Q: The target is a porin from Mycobacteriaceae, possibly just one domain of it: MGLPNATHQASATAVKNIGAYISLHTDAGSTQITGSDEAAGITRKQTTWNAGAWNSGLGRFVYTGSEVNIPVAAGTIKGGGIWSAVSSGTFAGSDRFAGGDVIVAGTNGSIDVTPTVMG

The starting design is a 93-residue minibinder: SDPATRATMLAALRVHMRAAANDDDDDDPYPFDDDDPAAQALAEALLAIVSGGGGDAEPPKITENSSWSPEEQERVREFVEFLRSRELVFTVR

Computed backbone of the complex, before any changes:
Amino acid sequence: MGLPNATHQASATAVKNIGAYISLHTDAGSTQITGSDEAAGITRKQTTWNAGAWNSGLGRFVYTGSEVNIPVAAGTIKGGGIWSAVSSGTFAGSDRFAGGDVIVAGTNGSIDVTPTVMG
Amino acid sequence: SDPATRATMLAALRVHMRAAANDDDDDDPYPFDDDDPAAQALAEALLAIVSGGGGDAEPPKITENSSWSPEEQERVREFVEFLRSRELVFTVR
Repeated sequence: MGLPNATHQASATAVKNIGAYISLHTDAGSTQITGSDEAAGITRKQTTWNAGAWNSGLGRFVYTGSEVNIPVAAGTIKGGGIWSAVSSGTFAGSDRFAGGDVIVAGTNGSIDVTPTVMG
Repeated sequence: SDPATRATMLAALRVHMRAAANDDDDDDPYPFDDDDPAAQALAEALLAIVSGGGGDAEPPKITENSSWSPEEQERVREFVEFLRSRELVFTVR
């Protein structure tokens, strides 16, 4: 990353400003540009973004959102996503969970997820 | 996409262009009015990059504007490429 720190921060800020509603996704790959793989039956949960900080180990500006609990039916959940609204809205993107897929047993499961945006 | 989200993308581009233009140039390096249809098209392209991440998606074409200098076009291209490198991380407990 040979760009000014202001660019790193501006990029991260732009992305986190798209929204704070966290979703769960069944495919969560780079080809999921519309979020159509959102897990059925979930209610997106709103995170609160922190003020952001430079992370010198990563060479990135980082926003971390508060952990949210998202109830979800049985199945395999591969990643999270970010939206501008609790329903519909603008999709800001998704990615696979850092620790790998989560297998949810039963219909009263949930996933505790913490989102991070890096620029 | 909604107007506020597009404005967010353009504001970030403006910050980059000002930061990258740390030369002695006195002019505002941001080349267009945000109400310009070309600016709105660029904002839509930036949003597509954000939502699609850094996969195989081809970078959006920057709408050529004859009033942009080659330097301004390069600054926009830099931001587009950098925005492709943004990361989203989802950590499960």

How does it sit?

A: Every structure and binding outcome here is computed, and none is measured. The binder's first, second and fourth helices gather around the target helix running from Ala6 to Ile18. Its C-terminal strand pairs with the target's backbone between Asp112 and Met118. From that strand, Leu88, Phe90 and Val92 reach into a largely nonpolar surface, while Glu87 forms a salt bridge with target Arg60 and Arg93 does so with target Glu67 and Asp112.

Q: With that as the reference, does Phe82→Leu reduce the binder's predicted affinity?

A: No, it raises it. In the fourth helix, leucine keeps the ring's contacts with target Leu3, Thr7, His8 and Ser11 but gives up Met1 and Gly119. Binder Glu78 now reaches target Leu3, and binder Phe79 reaches target Ser11, so the smaller side chain may let this helix settle better. The mutant becomes the reference.

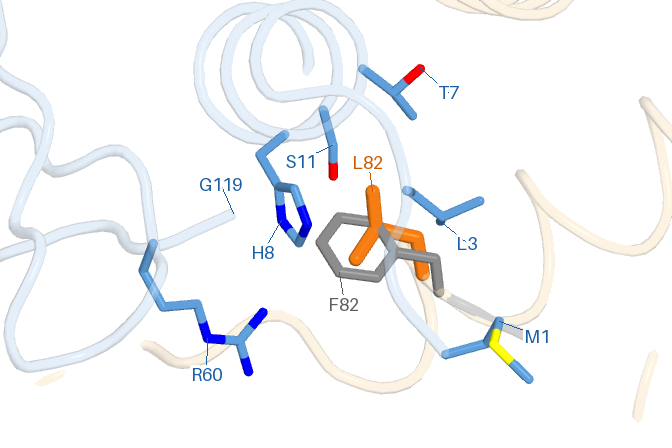
Phe82→Leu beside target Leu3, Thr7, His8 and Ser11, with the old side chain gray, the new one orange and target residues blue. Throughout, dashed lines are the polar contacts of just the one model drawn; some don't hold up in repeat predictions, and the text doesn't count them.

Q: Gain, loss or no change from Ser51→Ala + Glu87→Arg?

A: A predicted gain. Ala51, in the second helix, still touches target Phe91 but loses serine's hydrogen bond to the backbone of target Ile33. Arg87 gives up the salt bridge to target Arg60, keeps the strand pairing and lies against target Met118. Nonpolar contact may outweigh the lost polar bonds, though neither substitution is isolated. Both carry forward.

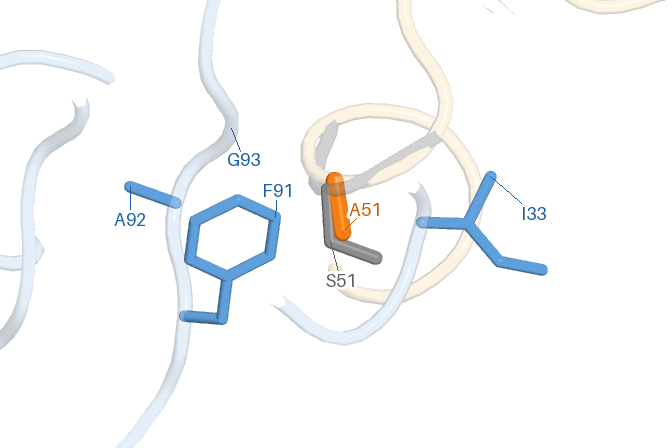
Ser51→Ala near target Ile33, Phe91, Ala92 and Gly93.

Q: How would you describe the impact of Ala20→Val + Gly53→Gln + Asn65→Arg on binding?

A: Negligible, the prediction suggests. Val20 newly touches target Pro4, and Gln53 hydrogen-bonds from its loop to target Asp95, while Arg65 makes no lasting contact. Binder Val50 loses target Ile18, which may offset the additions. The reference stays.

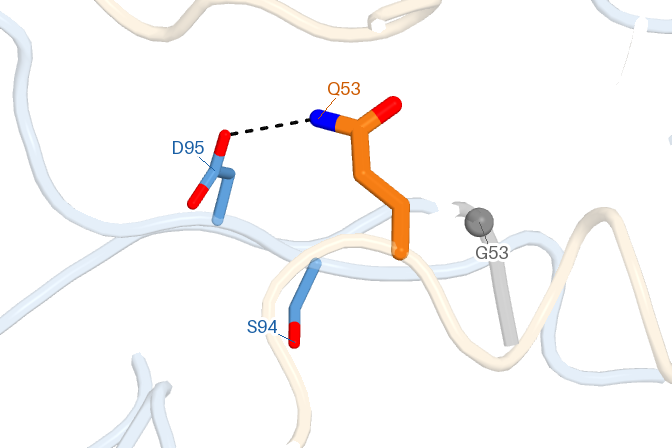
Gly53→Gln near target Ser94 and Asp95.

Q: Would you expect Asp2→Ser to destabilise the complex?

A: No, its predicted stability stays about the same. Either residue only grazes target Thr90 from the binder's N-terminal loop, so the charge there seems to matter little. The substitution is not kept.

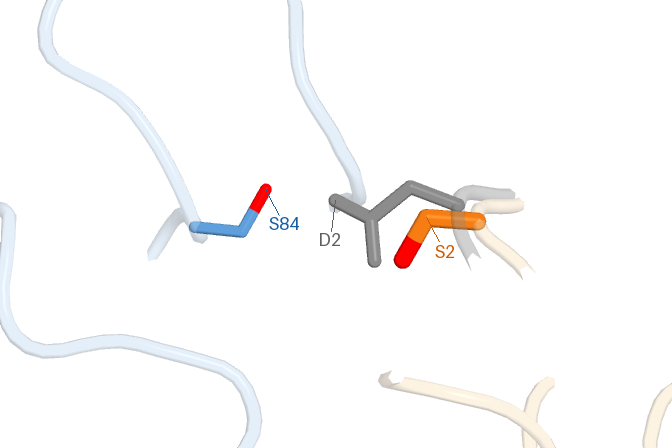
Asp2→Ser with target Ser84.

Q: Does Ala4→Glu + Ile49→Val lower the predicted affinity?

A: No, it leaves it much as it is. Neither helical position has a steady contact with the target, before or after. Binder Ala51 slips off target Phe91 and binder Ser85 loses a hydrogen bond to target Arg60, at no evident cost. The reference is unchanged.

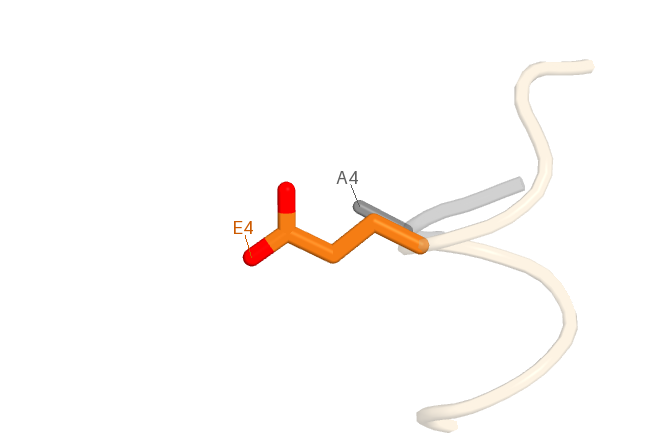
Ala4→Glu, with no target residue close enough to draw.

Q: Is it gain, loss or no change for Thr8→Ile + Gly53→Gln + Pro59→Val?

A: Gain, as modelled. In the first helix, Ile8 keeps threonine's contact with target Ala14 and extends to Asn17, plausibly giving better nonpolar cover to that helix face. Gln53 this time rests against target Ile33 and hydrogen-bonds to its backbone. Val59 stays clear of the target. The credit cannot be divided, and all three enter the reference.

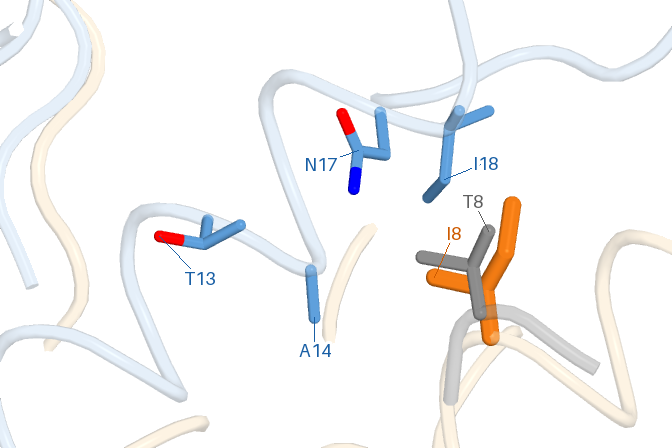
Thr8→Ile beside target Thr13, Ala14, Asn17 and Ile18.

Q: What impact does Ala41→Ile + Ser85→Arg have on binding?

A: Strongly negative, by prediction. At the end of the fourth helix, Arg85 keeps the backbone hydrogen bond to target Arg60 but loses serine's additional one, and brings positive charge near another arginine. Ile41 has no steady target contact, though its bulk could disturb the binder's own fold. Either might be responsible, and neither is kept.

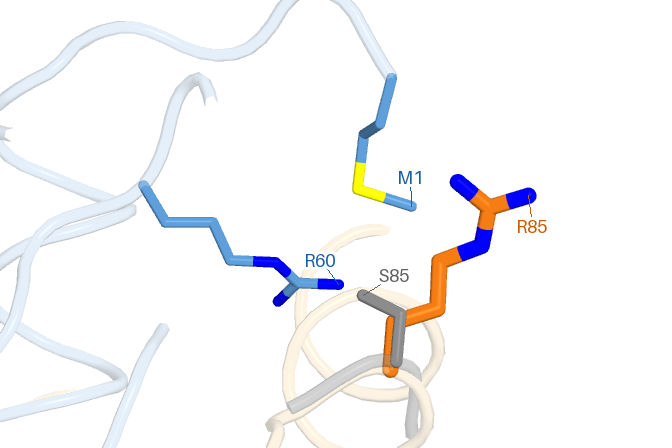
Ser85→Arg near target Met1 and Arg60.

Q: Would you expect Val15→Ala in the binder to destabilise the complex?

A: Yes, the modelled complex is greatly destabilised. Valine sits against target Ala6 and Ala10, whereas alanine only just reaches Ala10. Along the same binder helix, Ile8, Ala12 and Ala19 lose their partners, target Ala14, Ala10 and Pro4, and Ala12 shifts to Ala14. Target alanines offer little bulk, so valine probably fills the gap and holds the helices in register. It stays.

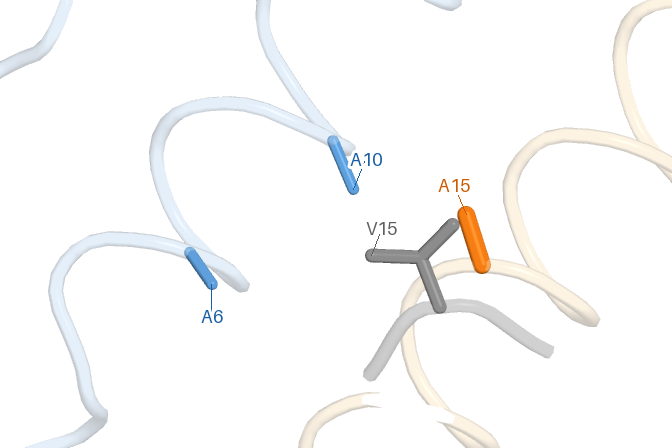
Val15→Ala opposite target Ala6 and Ala10.

Q: Does Val15→Ala + Gln53→Asn + Arg87→Phe reduce the expected affinity?

A: Yes, sharply. No reliable bound arrangement emerges, so the new contacts are unknown. The reference has Val15 on the target helix, Gln53 at target Ile33 and Arg87 on target Met118. Since Val15→Ala is very costly alone, this says little about the other two. The mutant is dropped.

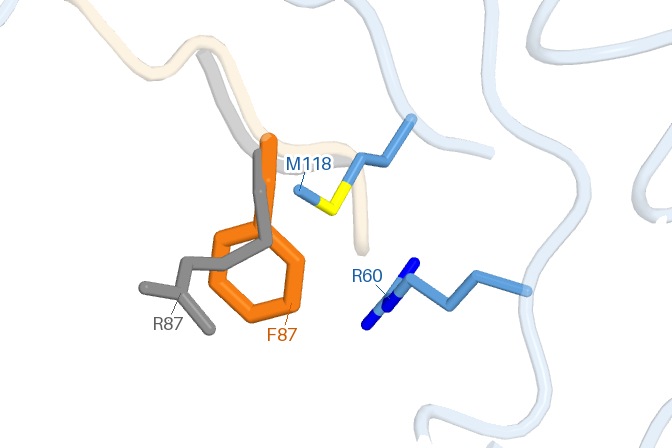
Arg87→Phe with target Arg60 and Met118.

Q: Gain, loss or no change from Ala51→Ser + Gln53→Gly?

A: No real change is predicted. Ser51 touches target Phe91 as alanine does, while Gly53 loses the hydrogen bond and only brushes target Ile33. These reversions suggest that the earlier gains owe more to the accompanying substitutions. The reference keeps Ala51 and Gln53.

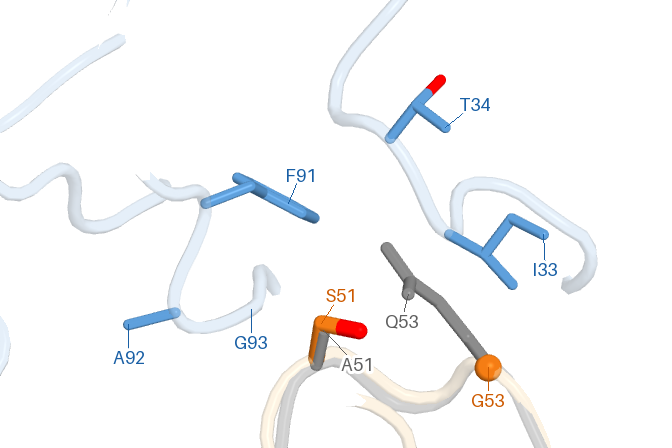
Ala51→Ser + Gln53→Gly near target Ile33, Thr34 and Phe91.

Q: How would you describe the effect of Ser85→Arg + Arg86→Ser?

A: Negative for predicted binding. Arg85 again loses a hydrogen bond to target Arg60. In the loop before the strand, Arg86 lightly touches target Val15, Arg60, Ala92, Gly93 and Met118, and serine trades that reach for a hydrogen bond to target Ser11. Binder Val50 also loses target Ile18 and Ala92. Both mutants with Arg85 fare poorly, but it never appears alone. The reference stands.

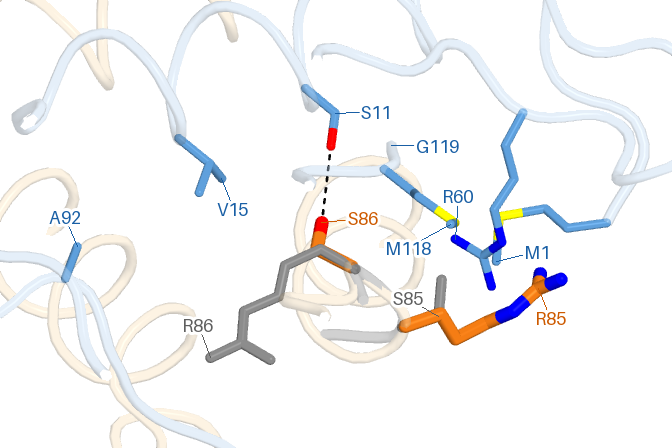
Ser85→Arg + Arg86→Ser among target Ser11, Val15, Arg60 and Met118.

Q: Would you expect His16→Tyr + Gln53→Gly + Val89→Arg to destabilise the complex?

A: Yes, severely, in the prediction. Tyr16 touches target Thr7 and Ala10 but loses histidine's hydrogen bond to Thr7. Binder Ile8 and Met9 leave target Ala14, and binder Ala12 leaves Ala10, as though the larger ring displaces the helix. Arg89 keeps its backbone pairing with target Thr116 and adds Ala98 and Met118, though arginine favors strands less than valine does. Gly53 is tolerated in the earlier pair, so suspicion falls on the other two. None is kept.

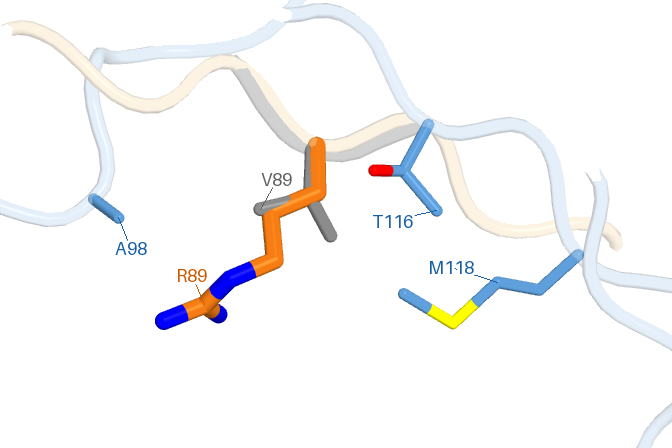
Val89→Arg beside target Ala98, Thr116 and Met118.

Q: Does Ile49→Val + Arg86→Ser weaken predicted binding?

A: Yes, it does. Position 49 remains off the interface, and Ser86 only skims target Ser11, Arg60, Met118 and Gly119. Binder Val50 again loses target Ile18 and Ala92. With Val49 apparently harmless earlier, Ser86 is the likelier cause, perhaps because the long arginine supports the neighbouring packing. The reference holds.

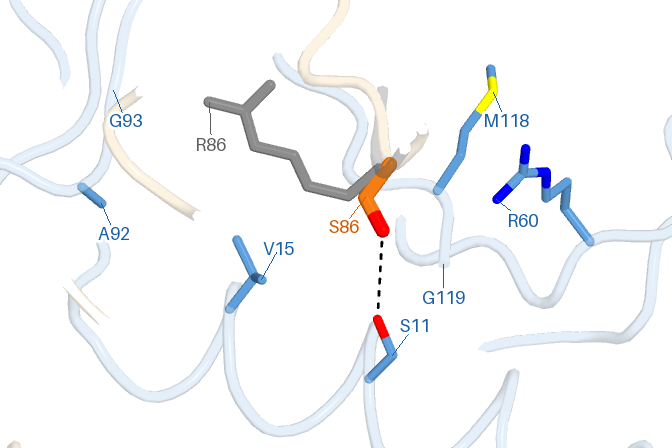
Arg86→Ser among target Ser11, Val15, Arg60, Ala92 and Met118.

Q: Gain, loss or no change from Ala19→Leu + Phe79→Val?

A: A large predicted loss, with no dependable placement on the target. In the reference, Ala19 meets target Pro4 and Phe79 meets target Ser11. Leucine may crowd the first site, or valine may leave a hollow at the second, but no contacts are available to decide. Both are discarded.

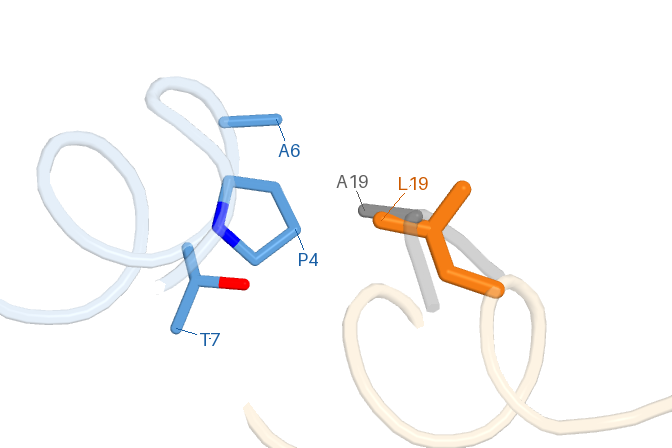
Ala19→Leu near target Pro4, Ala6 and Thr7, with the mutant laid onto the earlier design's pose.

Q: How would you rate the impact of Val50→Asn + Arg86→Gly on binding?

A: Very negative, as computed, and the bound position is too uncertain to read. Val50 normally nestles against target Val15, Ile18 and Ala92, a nonpolar patch ill suited to an amide. Glycine removes Arg86's side chain and may loosen the loop. Either could contribute, and neither carries forward.

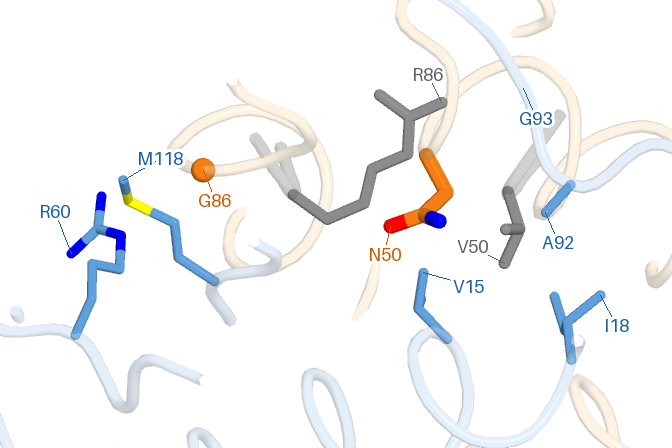
Val50→Asn + Arg86→Gly near target Val15, Ile18, Arg60 and Ala92.

Q: Would you expect Leu82→Asn + Leu88→His + Phe90→Glu to destabilise the complex?

A: Yes, the predicted complex is far less stable. Asn82 retains only target Leu3. His88 loses leucine's fit against target Gly93, Ser94 and Val117. Phe90 fills a pocket that includes target Gly80, Gly81, Ile82, Phe97, Val113 and Pro115, whereas Glu90 merely skirts Thr114 to Thr116 and loses the backbone bond to target Ala98. Burying polar groups here is probably too costly, though the individual shares are unknown. The reference is retained.

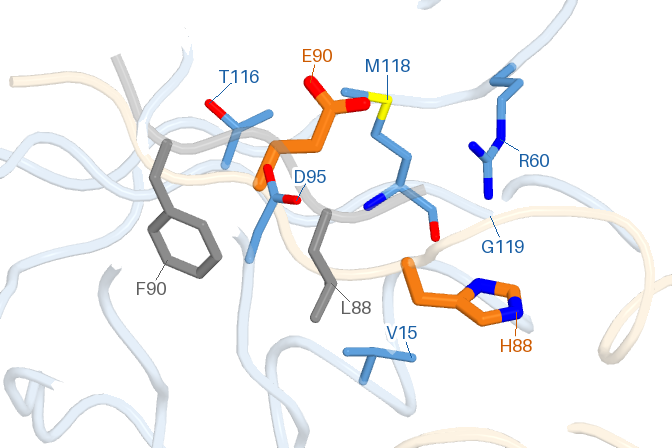
Leu88→His + Phe90→Glu with target Val15, Asp95, Thr116 and Met118, the old binder laid onto the new pose.

Q: Which design comes out best overall?

A: The one carrying Thr8→Ile + Ser51→Ala + Gly53→Gln + Pro59→Val + Phe82→Leu + Glu87→Arg. It is predicted to bind far better than the start, with a confidently modelled interface.

Its sequence is: SDPATRAIMLAALRVHMRAAANDDDDDDPYPFDDDDPAAQALAEALLAIVAGQGGDAEVPKITENSSWSPEEQERVREFVELLRSRRLVFTVR

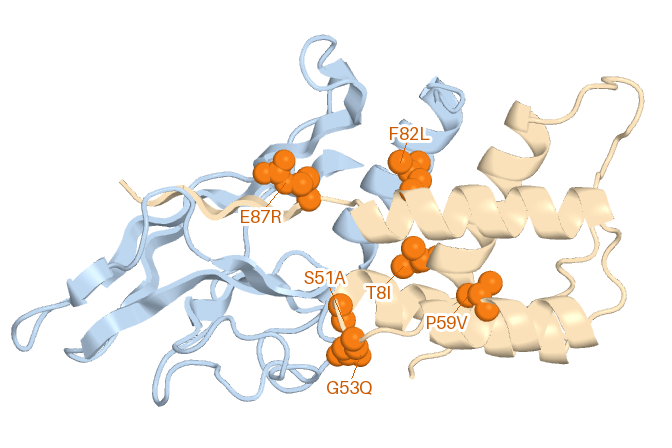
The final complex, with the target pale blue, the binder pale orange and side chains that differ from the start as orange spheres.

Q: What does this target want from a binder?

A: The predictions favor well-fitted nonpolar side chains around the target helix, together with a paired strand. The clearest evidence is for binder Val15 over alanine, opposite target Ala6 and Ala10, and for Leu82 over phenylalanine, by target Leu3 to Ser11. Grouped substitutions also support Ile8, Val50, and Leu88 and Phe90 in the strand's nonpolar sites. Val92 and the Arg93 salt bridges persist but are never varied.

Among polar residues, the predictions lean toward His16 bonding to target Thr7, Ser85 bonding to target Arg60, and a long Arg86. The salt bridge from position 87 and the hydrogen bonds from 51 and 53 appear dispensable. They argue against shrinking Val15 and, less directly, against shrinking Phe79 or Arg86, enlarging His16 or Ala19, placing arginine at 85, and putting polar or charged groups at 50, 82, 88 or 90.